Biochemist: The starting design is a 73-residue minibinder against the iron-sulfur cluster assembly protein CyaY from Myxococcota.

Target: MERGRFAKLSSKALEHIDDWLGDLEHEDLDVDLAGDVLTLSFSDGGRFIINAHSAAGQIWMAANKDAWHFDYDEATDRWVASKNGDELMATVARTVGARLGQTITP

Binder: RIDELERELRRLMREASPEIRRKFAQDVDFIFRLLRRFRAAGRGAGAEEEERIVIIFMEGAIEMMREYQRAQR

Predicted starting complex, target first:
């Protein structure tokens, strides 16, 4: 994928997650998007990091003890981890929900 | 372990072709910002988790740089 197209698509994805999780206004979750790095900070001191990795053309996510490398799927307009088929939005919802102890949906 | 990964990542950047260096510049800069943040934070709650995050990103970048170098030979 071209770097310009990757930047556009990944920025759209990160901005969407920033808006979505920020709109929760959860007292135990702070969301900060700075450039191509989205940082989720939890009141227990933990952080999840989601970053547009331009050299790889992927969105990378580190949460708890796990890591994901998401590729953009043009056919479905989704970001999917090739190793296990996890989709970005569902993965964020699952991991953040588990950390906060509540169900959240994209 | 972080010190070894930092040394390897810096070596890869020094030895990279100008094309590879440009390709990875943004991502490597981000990783070094993470590392600086980790080192500036004291030992406390979340330190182990923060260390794991830095390692994940450093190892990923190293693997990707090595793959790109192999592909250009």
């Amino acid at each position: 994928m071209e770097r310009g197209r990757f930047a556009k698509l990944s920025s759209k994805a990160l901005e969407h997650i920033d808006d979505w999780l920020g709109d929760l206004e959860h007292e135990d979750l702070d969301v900060d998007l700075a450039g191509d790095v989205l940082t989720l900070s939890f009141s227990d001191g933990g952080r999840f990091i989601i970053n547009a990795h331009s050299a790889a053309g992927q969105i990378w996510m580190a949460a708890n003890k796990d890591a994901w490398h998401f590729d953009y799927d043009e056919a479905t307009d989704r970001w999917v981890a090739s190793k296990n088929g996890d989709e970005l939005m569902a993965t964020v919802a699952r991991t953040v929900g588990a950390r906060l102890g509540q169900t959240i949906t994209p | 372990r972080i010190d070894e990964l930092e040394r390897e990542l810096r070596r890869l950047m020094r030895e990279a072709s100008p094309e590879i260096r440009r390709k990875f510049a943004q991502d490597v800069d981000f990783i070094f910002r993470l590392l600086r943040r980790f080192r500036a934070a004291g030992r406390g709650a979340g330190a182990e988790e923060e260390e794991r995050i830095v390692i994940i990103f450093m190892e990923g970048a190293i693997e990707m740089m090595r793959e790109y170098q192999r592909a250009q030979r």

How does it sit?

Structural biologist: Its second and third helices lie across the target's strands. Binder Phe30, Ile53 and Phe57 cover target Val37, Ile49, Asn51, Trp60 and Ala62, while binder Glu49 and Glu50 pair with target Arg99 and Arg47. All structures and effects of edits here are computed, not measured.

Biochemist: Binder Leu34 grazes target Ile49. Does L34G weaken or strengthen the association?

Structural biologist: It is predicted to weaken it. No reliable pose emerges; glycine may destabilize the second helix.

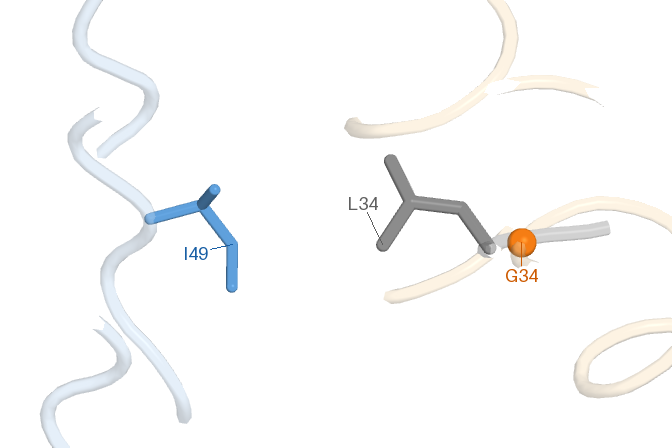
L34G beside target Ile49, with the old side chain gray, the new orange and target residues blue. Each close-up shows one of several predicted models, with close polar atoms joined by dashes; the text counts only contacts that most of the models share.

Biochemist: Binder Ala61 brushes target Trp60. True or false: A61L changes binding very little.

Structural biologist: False; predicted binding deteriorates. The placement becomes uncertain, perhaps because a branched, greasy side chain suits this spot poorly.

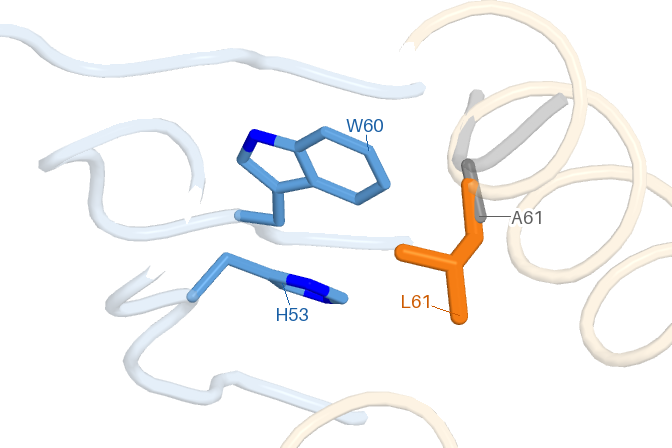
A61L with target His53 and Trp60.

Biochemist: Binder Leu34 grazes target Ile49, Glu49 pairs with target Arg99, Arg52 rests on target Lys65, and Tyr68 has no steady partner. Should we expect improvement from L34R, E49D, R52G and Y68Q?

Structural biologist: No, expect a decline. Without a dependable pose, contacts cannot explain it, and no single edit takes the blame.

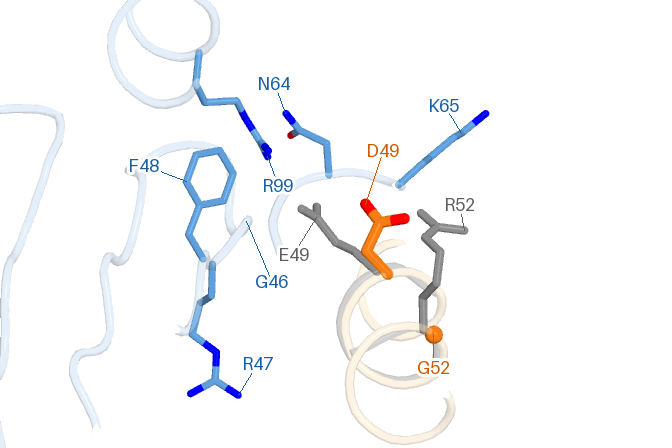
E49D and R52G, overlaid on the earlier pose, near target Arg47, Lys65 and Arg99.

Biochemist: Binder Lys23 hydrogen-bonds through backbone to target Arg3 and, like Phe24, meets target Ala55. Binder Gly46 skims target Gly45, and Glu49 has its salt bridge. Do K23N, F24L, G46N and E49Y hurt binding?

Structural biologist: Yes, they are predicted to hurt, leaving no trustworthy pose. Losing the charge facing target Arg99 is one possible cause.

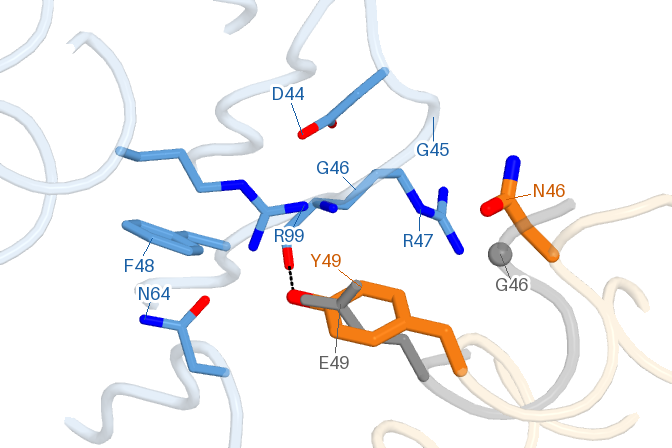
E49Y and G46N near target Gly45, Arg47 and Arg99.

Biochemist: Binder Arg52, on the third helix, lies against target Lys65. Does R52F weaken or strengthen the association?

Structural biologist: It strengthens it in the prediction and becomes the incumbent, our best so far. Phe52 covers target Lys65 and Asp66. That lysine also gains a salt bridge from binder Glu48 and packing from Glu49, while binder Phe30 reaches target Ile49. A neutral ring probably suits the lysine better than another positive charge.

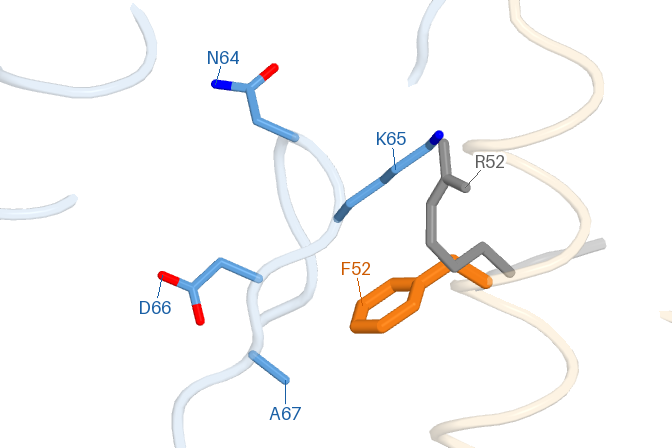
R52F with target Lys65, Asp66 and Ala67.

Biochemist: Binder Lys23 rests on target Ala55. True or false: compared with the incumbent, K23E changes little.

Structural biologist: False; modelled binding deteriorates. Glu23 keeps that contact and forms a salt bridge with target Arg3, and binder Phe57 gains target His53, so the contacts don't explain the decline.

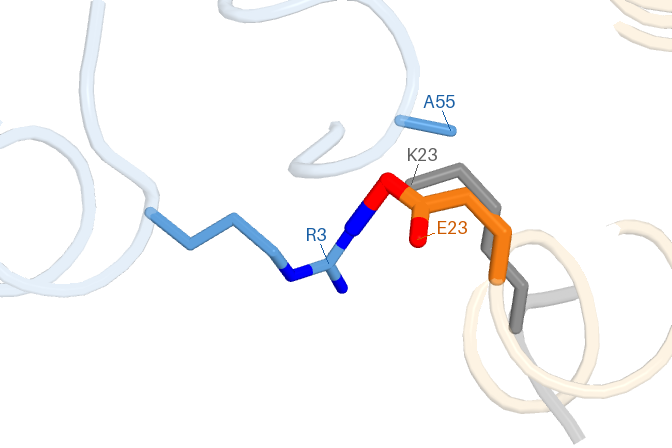
K23E with target Arg3 and Ala55.

Biochemist: Binder Glu48 lies along target Lys65, pairing with its charge. Would E48Y improve the binder?

Structural biologist: No, expect a decline. Tyrosine keeps the packing but loses the salt bridge, suggesting that charge matters here.

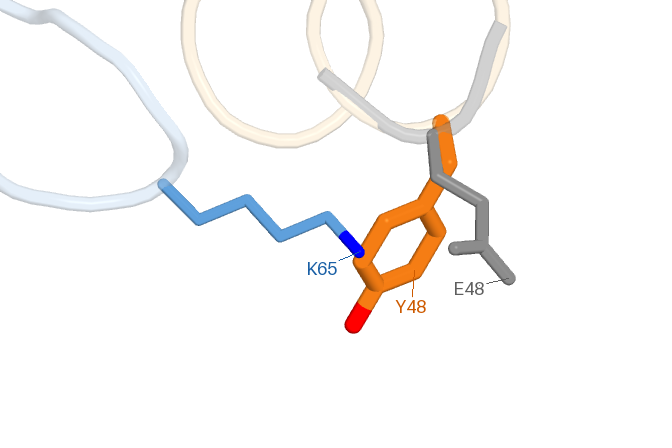
E48Y beside target Lys65.

Biochemist: Does E48Q, replacing that same bridging glutamate, hurt binding?

Structural biologist: Yes, predicted binding suffers. Gln48 hydrogen-bonds to target Lys65, but a similarly shaped neutral group apparently cannot replace the charge.

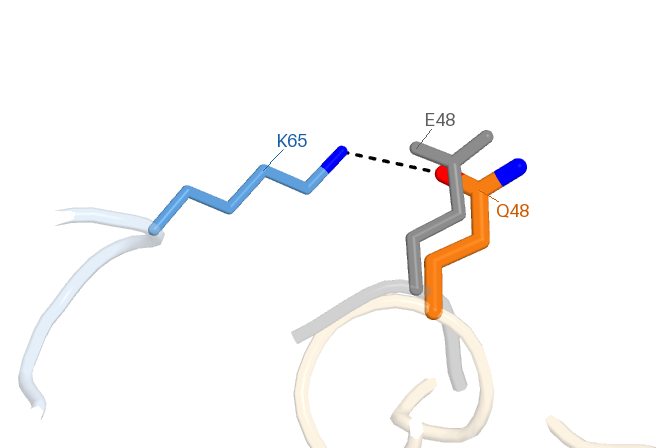
E48Q beside target Lys65.

Biochemist: Binder Gly60, in the third helix, just reaches target Trp60. Does G60Q weaken or strengthen the association?

Structural biologist: It is predicted to weaken it greatly. No convincing pose remains; the helix probably passes too close to the target to fit glutamine.

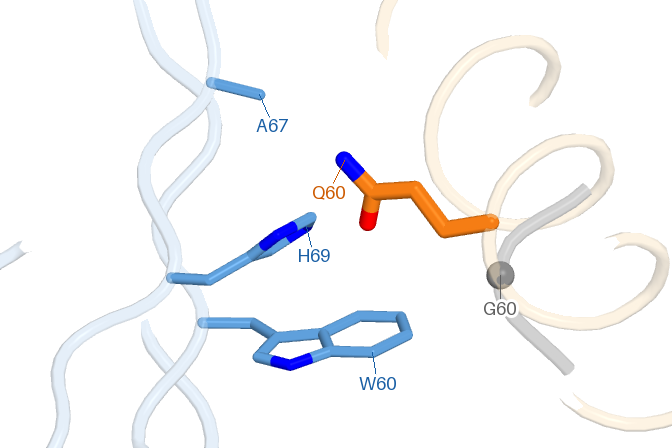
G60Q with target Trp60, Ala67 and His69.

Biochemist: Binder Gln26 hydrogen-bonds to target Asp36, Arg37 leans on target Arg47, Ala45 skims target Asp44 and Gly45, and Glu49 engages target Lys65 and Arg99. True or false: Q26N, R37E, A45S and E49A together change little.

Structural biologist: False; computed binding deteriorates. Glu37 gains a salt bridge to target Arg47, but Asn26 and Ser45 lack steady contacts, and Ala49 merely brushes target Lys65. The losses plausibly outweigh the gain.

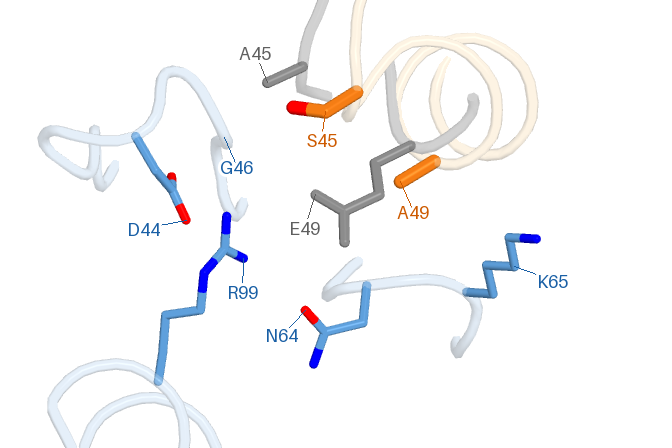
E49A and A45S near target Asp44, Lys65 and Arg99.

Biochemist: Binder Ala61 lightly touches target Trp60. If we introduced A61E, should we expect improvement?

Structural biologist: Yes, improvement is expected, and this becomes the incumbent. Glu61 hydrogen-bonds to target His53. Binder Lys23 bonds to target Ala55's backbone and Phe57 gains target Ala62, though Phe30 loses target Ile49. Since leucine fared worse here, the polar tip likely matters more than bulk.

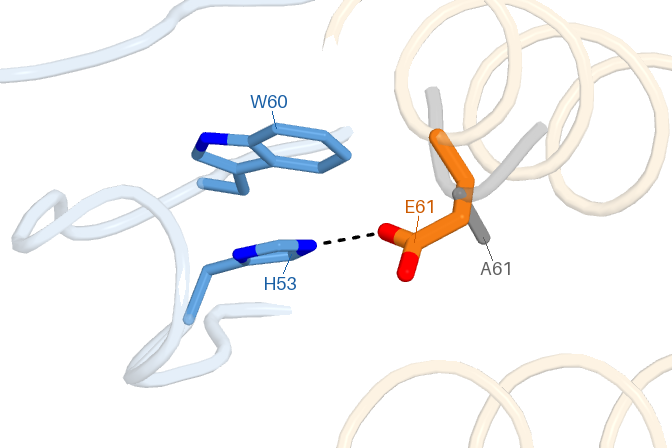
A61E with target His53 and Trp60.

Biochemist: Binder Phe24 meets target Ala55, while Asp27 touches target His53 and hydrogen-bonds to target Ser54 and Ala55. Binder Ala45 skims target Asp44 and Gly45, and Ile56 sits on target Ala67. Do F24H, D27Q, A45P and I56A hurt binding?

Structural biologist: No, they are predicted to help, and all four carry forward. His24 and Pro45 keep their predecessors' contacts, Gln27 bonds to target Asn51 while touching His53, and Ala56 only grazes target Ala67. Binder Phe30, Phe52 and Ile53 gain target Ile49, Ala67 and Ala62 respectively, though Lys23 loses its backbone bond. The helices may settle more snugly, but no edit is isolated.

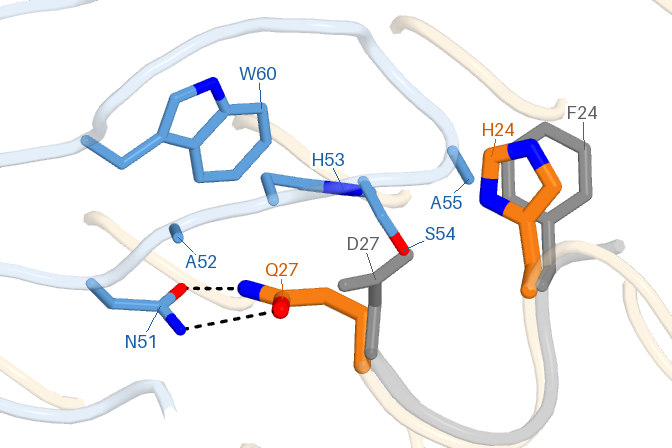
D27Q and F24H near target Asn51, His53 and Ala55.

Biochemist: Binder Gln26 hydrogen-bonds to target Asp36. Does Q26P weaken or strengthen the association?

Structural biologist: Neither, by prediction, so Gln26 stays. Proline has no steady contact, suggesting that bond is dispensable.

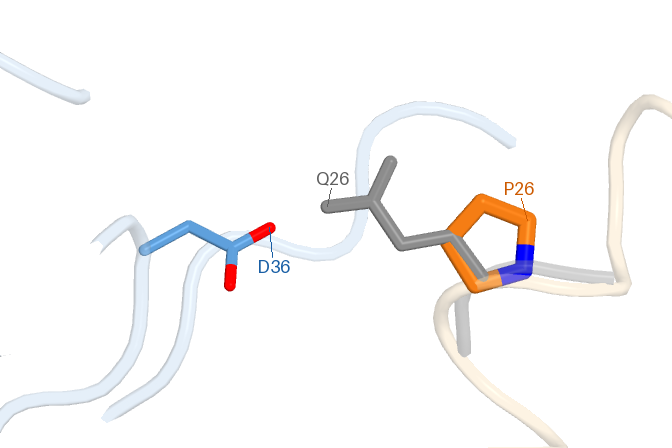
Q26P beside target Asp36.

Biochemist: Binder His24 meets target Ala55, Leu34 grazes target Arg47, Arg37 leans on that same arginine, and Glu61 bonds to target His53. True or false: H24Q, L34I, R37T and E61D change little.

Structural biologist: False; predicted binding deteriorates sharply. Gln24 and Ile34 make only glancing contacts, and Thr37 nothing steady. Asp61 keeps the bond and touches target Trp60, which binder Met64 trades for target Ala55. Thinner packing or the shorter acid could be responsible.

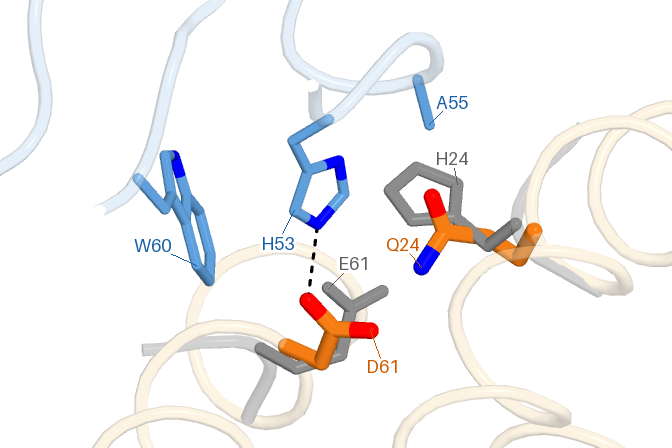
E61D and H24Q with target His53, Ala55 and Trp60.

Biochemist: Binder Arg37 and Glu50 engage target Arg47, Phe57 covers target Ile49, Asn51, Trp60 and Ala62, and Glu61 bonds to target His53. Should R37L, E50I, F57W and E61D improve the binder?

Structural biologist: No, expect a large decline. Leu37, Ile50 and binder Ile53 all lose target Arg47, though binder Glu49 bonds to its backbone. Trp57 hydrogen-bonds to target Asn51 and covers target Trp60, Met61 and Ala62, leaving Ile49; Asp61 keeps its bond. The lost salt bridge may contribute, but this variant and the previous one both remove Arg37 and shorten Glu61, so the cause is unresolved.

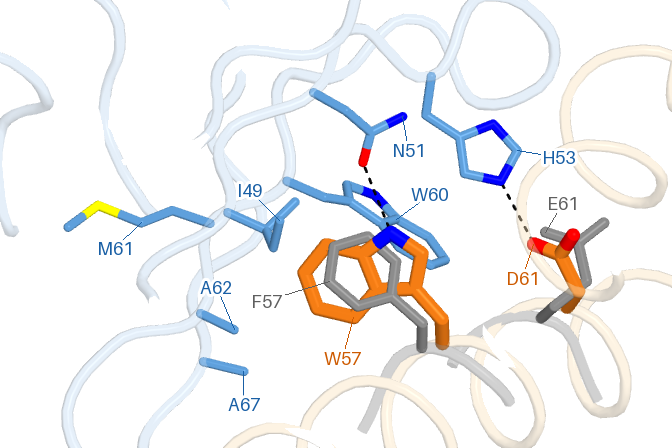
F57W and E61D near target Ile49, Asn51, His53 and Trp60.

Biochemist: Binder Phe30 covers target Val37, Ile49 and Asn51. Does F30L hurt binding?

Structural biologist: No, predicted binding is essentially unchanged, and Phe30 stays. Leu30 keeps target Val37 and Asn51, while binder Leu34 takes over target Ile49, perhaps compensating. Binder Ile53 loses target Arg47, and Phe57 loses target Asn51.

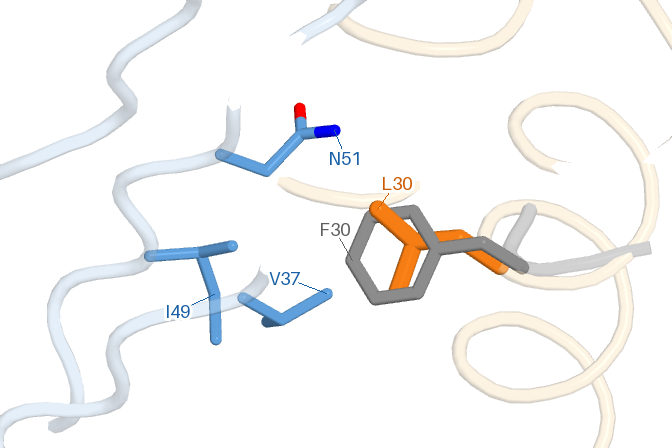
F30L with target Val37, Ile49 and Asn51.

Biochemist: Binder Tyr68 now brushes target Ala55. Does Y68R weaken or strengthen the association?

Structural biologist: Neither, as modelled, so the incumbent stands. Arg68 hydrogen-bonds to that alanine's backbone, possibly too near the solvent to add much.

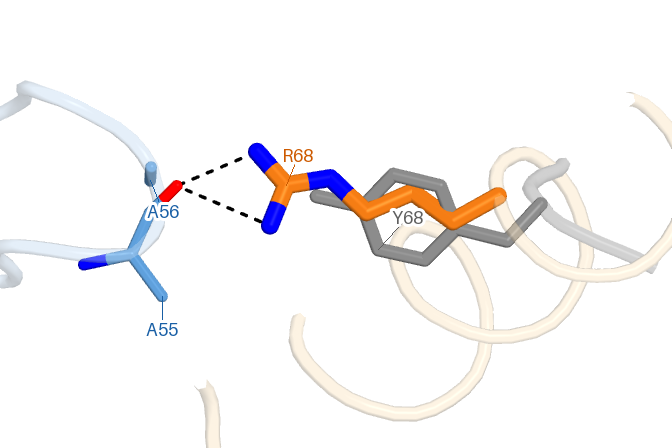
Y68R beside target Ala55 and Ala56.

Biochemist: Binder Leu35, on the second helix, has no steady target contact. True or false: L35A changes little.

Structural biologist: True, in the prediction, and Leu35 stays. Alanine finds no partner either, so the position probably lies outside the interface.

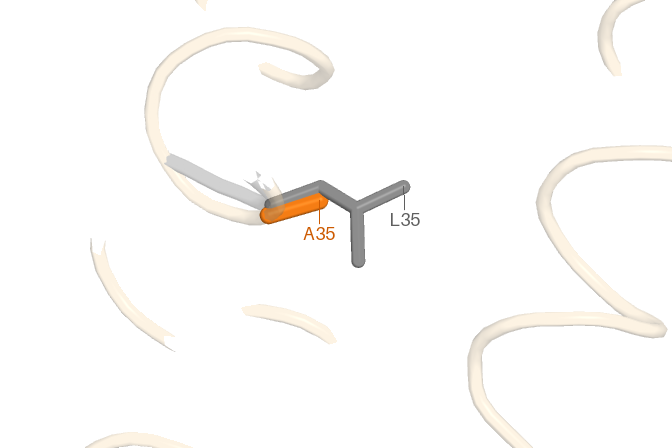
L35A, with no target residue near enough to draw.

Biochemist: Which design comes out best?

Structural biologist: The one carrying R52F, A61E, F24H, D27Q, A45P and I56A. It is predicted to bind far better than the start, with a confidently modelled interface.

Its sequence: RIDELERELRRLMREASPEIRRKHAQQVDFIFRLLRRFRAAGRGPGAEEEEFIVIAFMEGEIEMMREYQRAQR

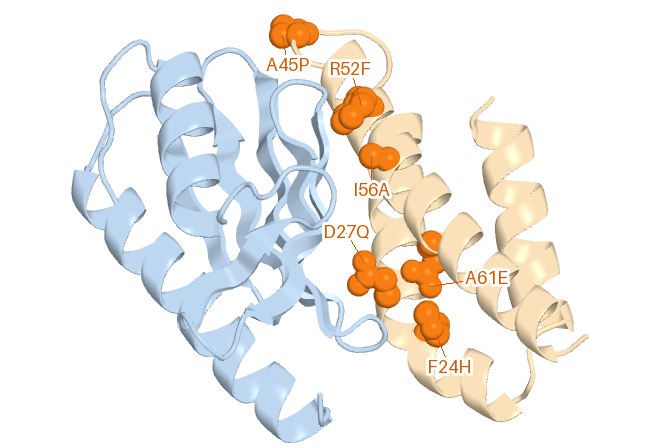
The final complex, with the target pale blue, the binder pale orange and side chains differing from the start as orange spheres.

Biochemist: What does this target want from a binder?

Structural biologist: The predictions favor a hydrophobic center, with binder Phe30, Ile53 and Phe57 over the strands around target Ile49, Trp60 and Ala62; leucine also serves at 30. Beside target Lys65, they prefer phenylalanine to arginine at binder position 52.

Around that center they favor binder glutamates: 48 for target Lys65, 61 for target His53 and, on evidence from combined edits only, 49 and 50 for target Arg99 and Arg47. Binder His24, Gln27, Pro45 and Ala56 are favored as a set.

In the binder, they argue against enlarging Gly60, neutralizing Glu48, or placing glycine at 34, leucine at 61 or glutamate at 23, and for caution about removing Arg37 while shortening Glu61. An extra salt bridge or hydrogen bond does not guarantee better predicted binding.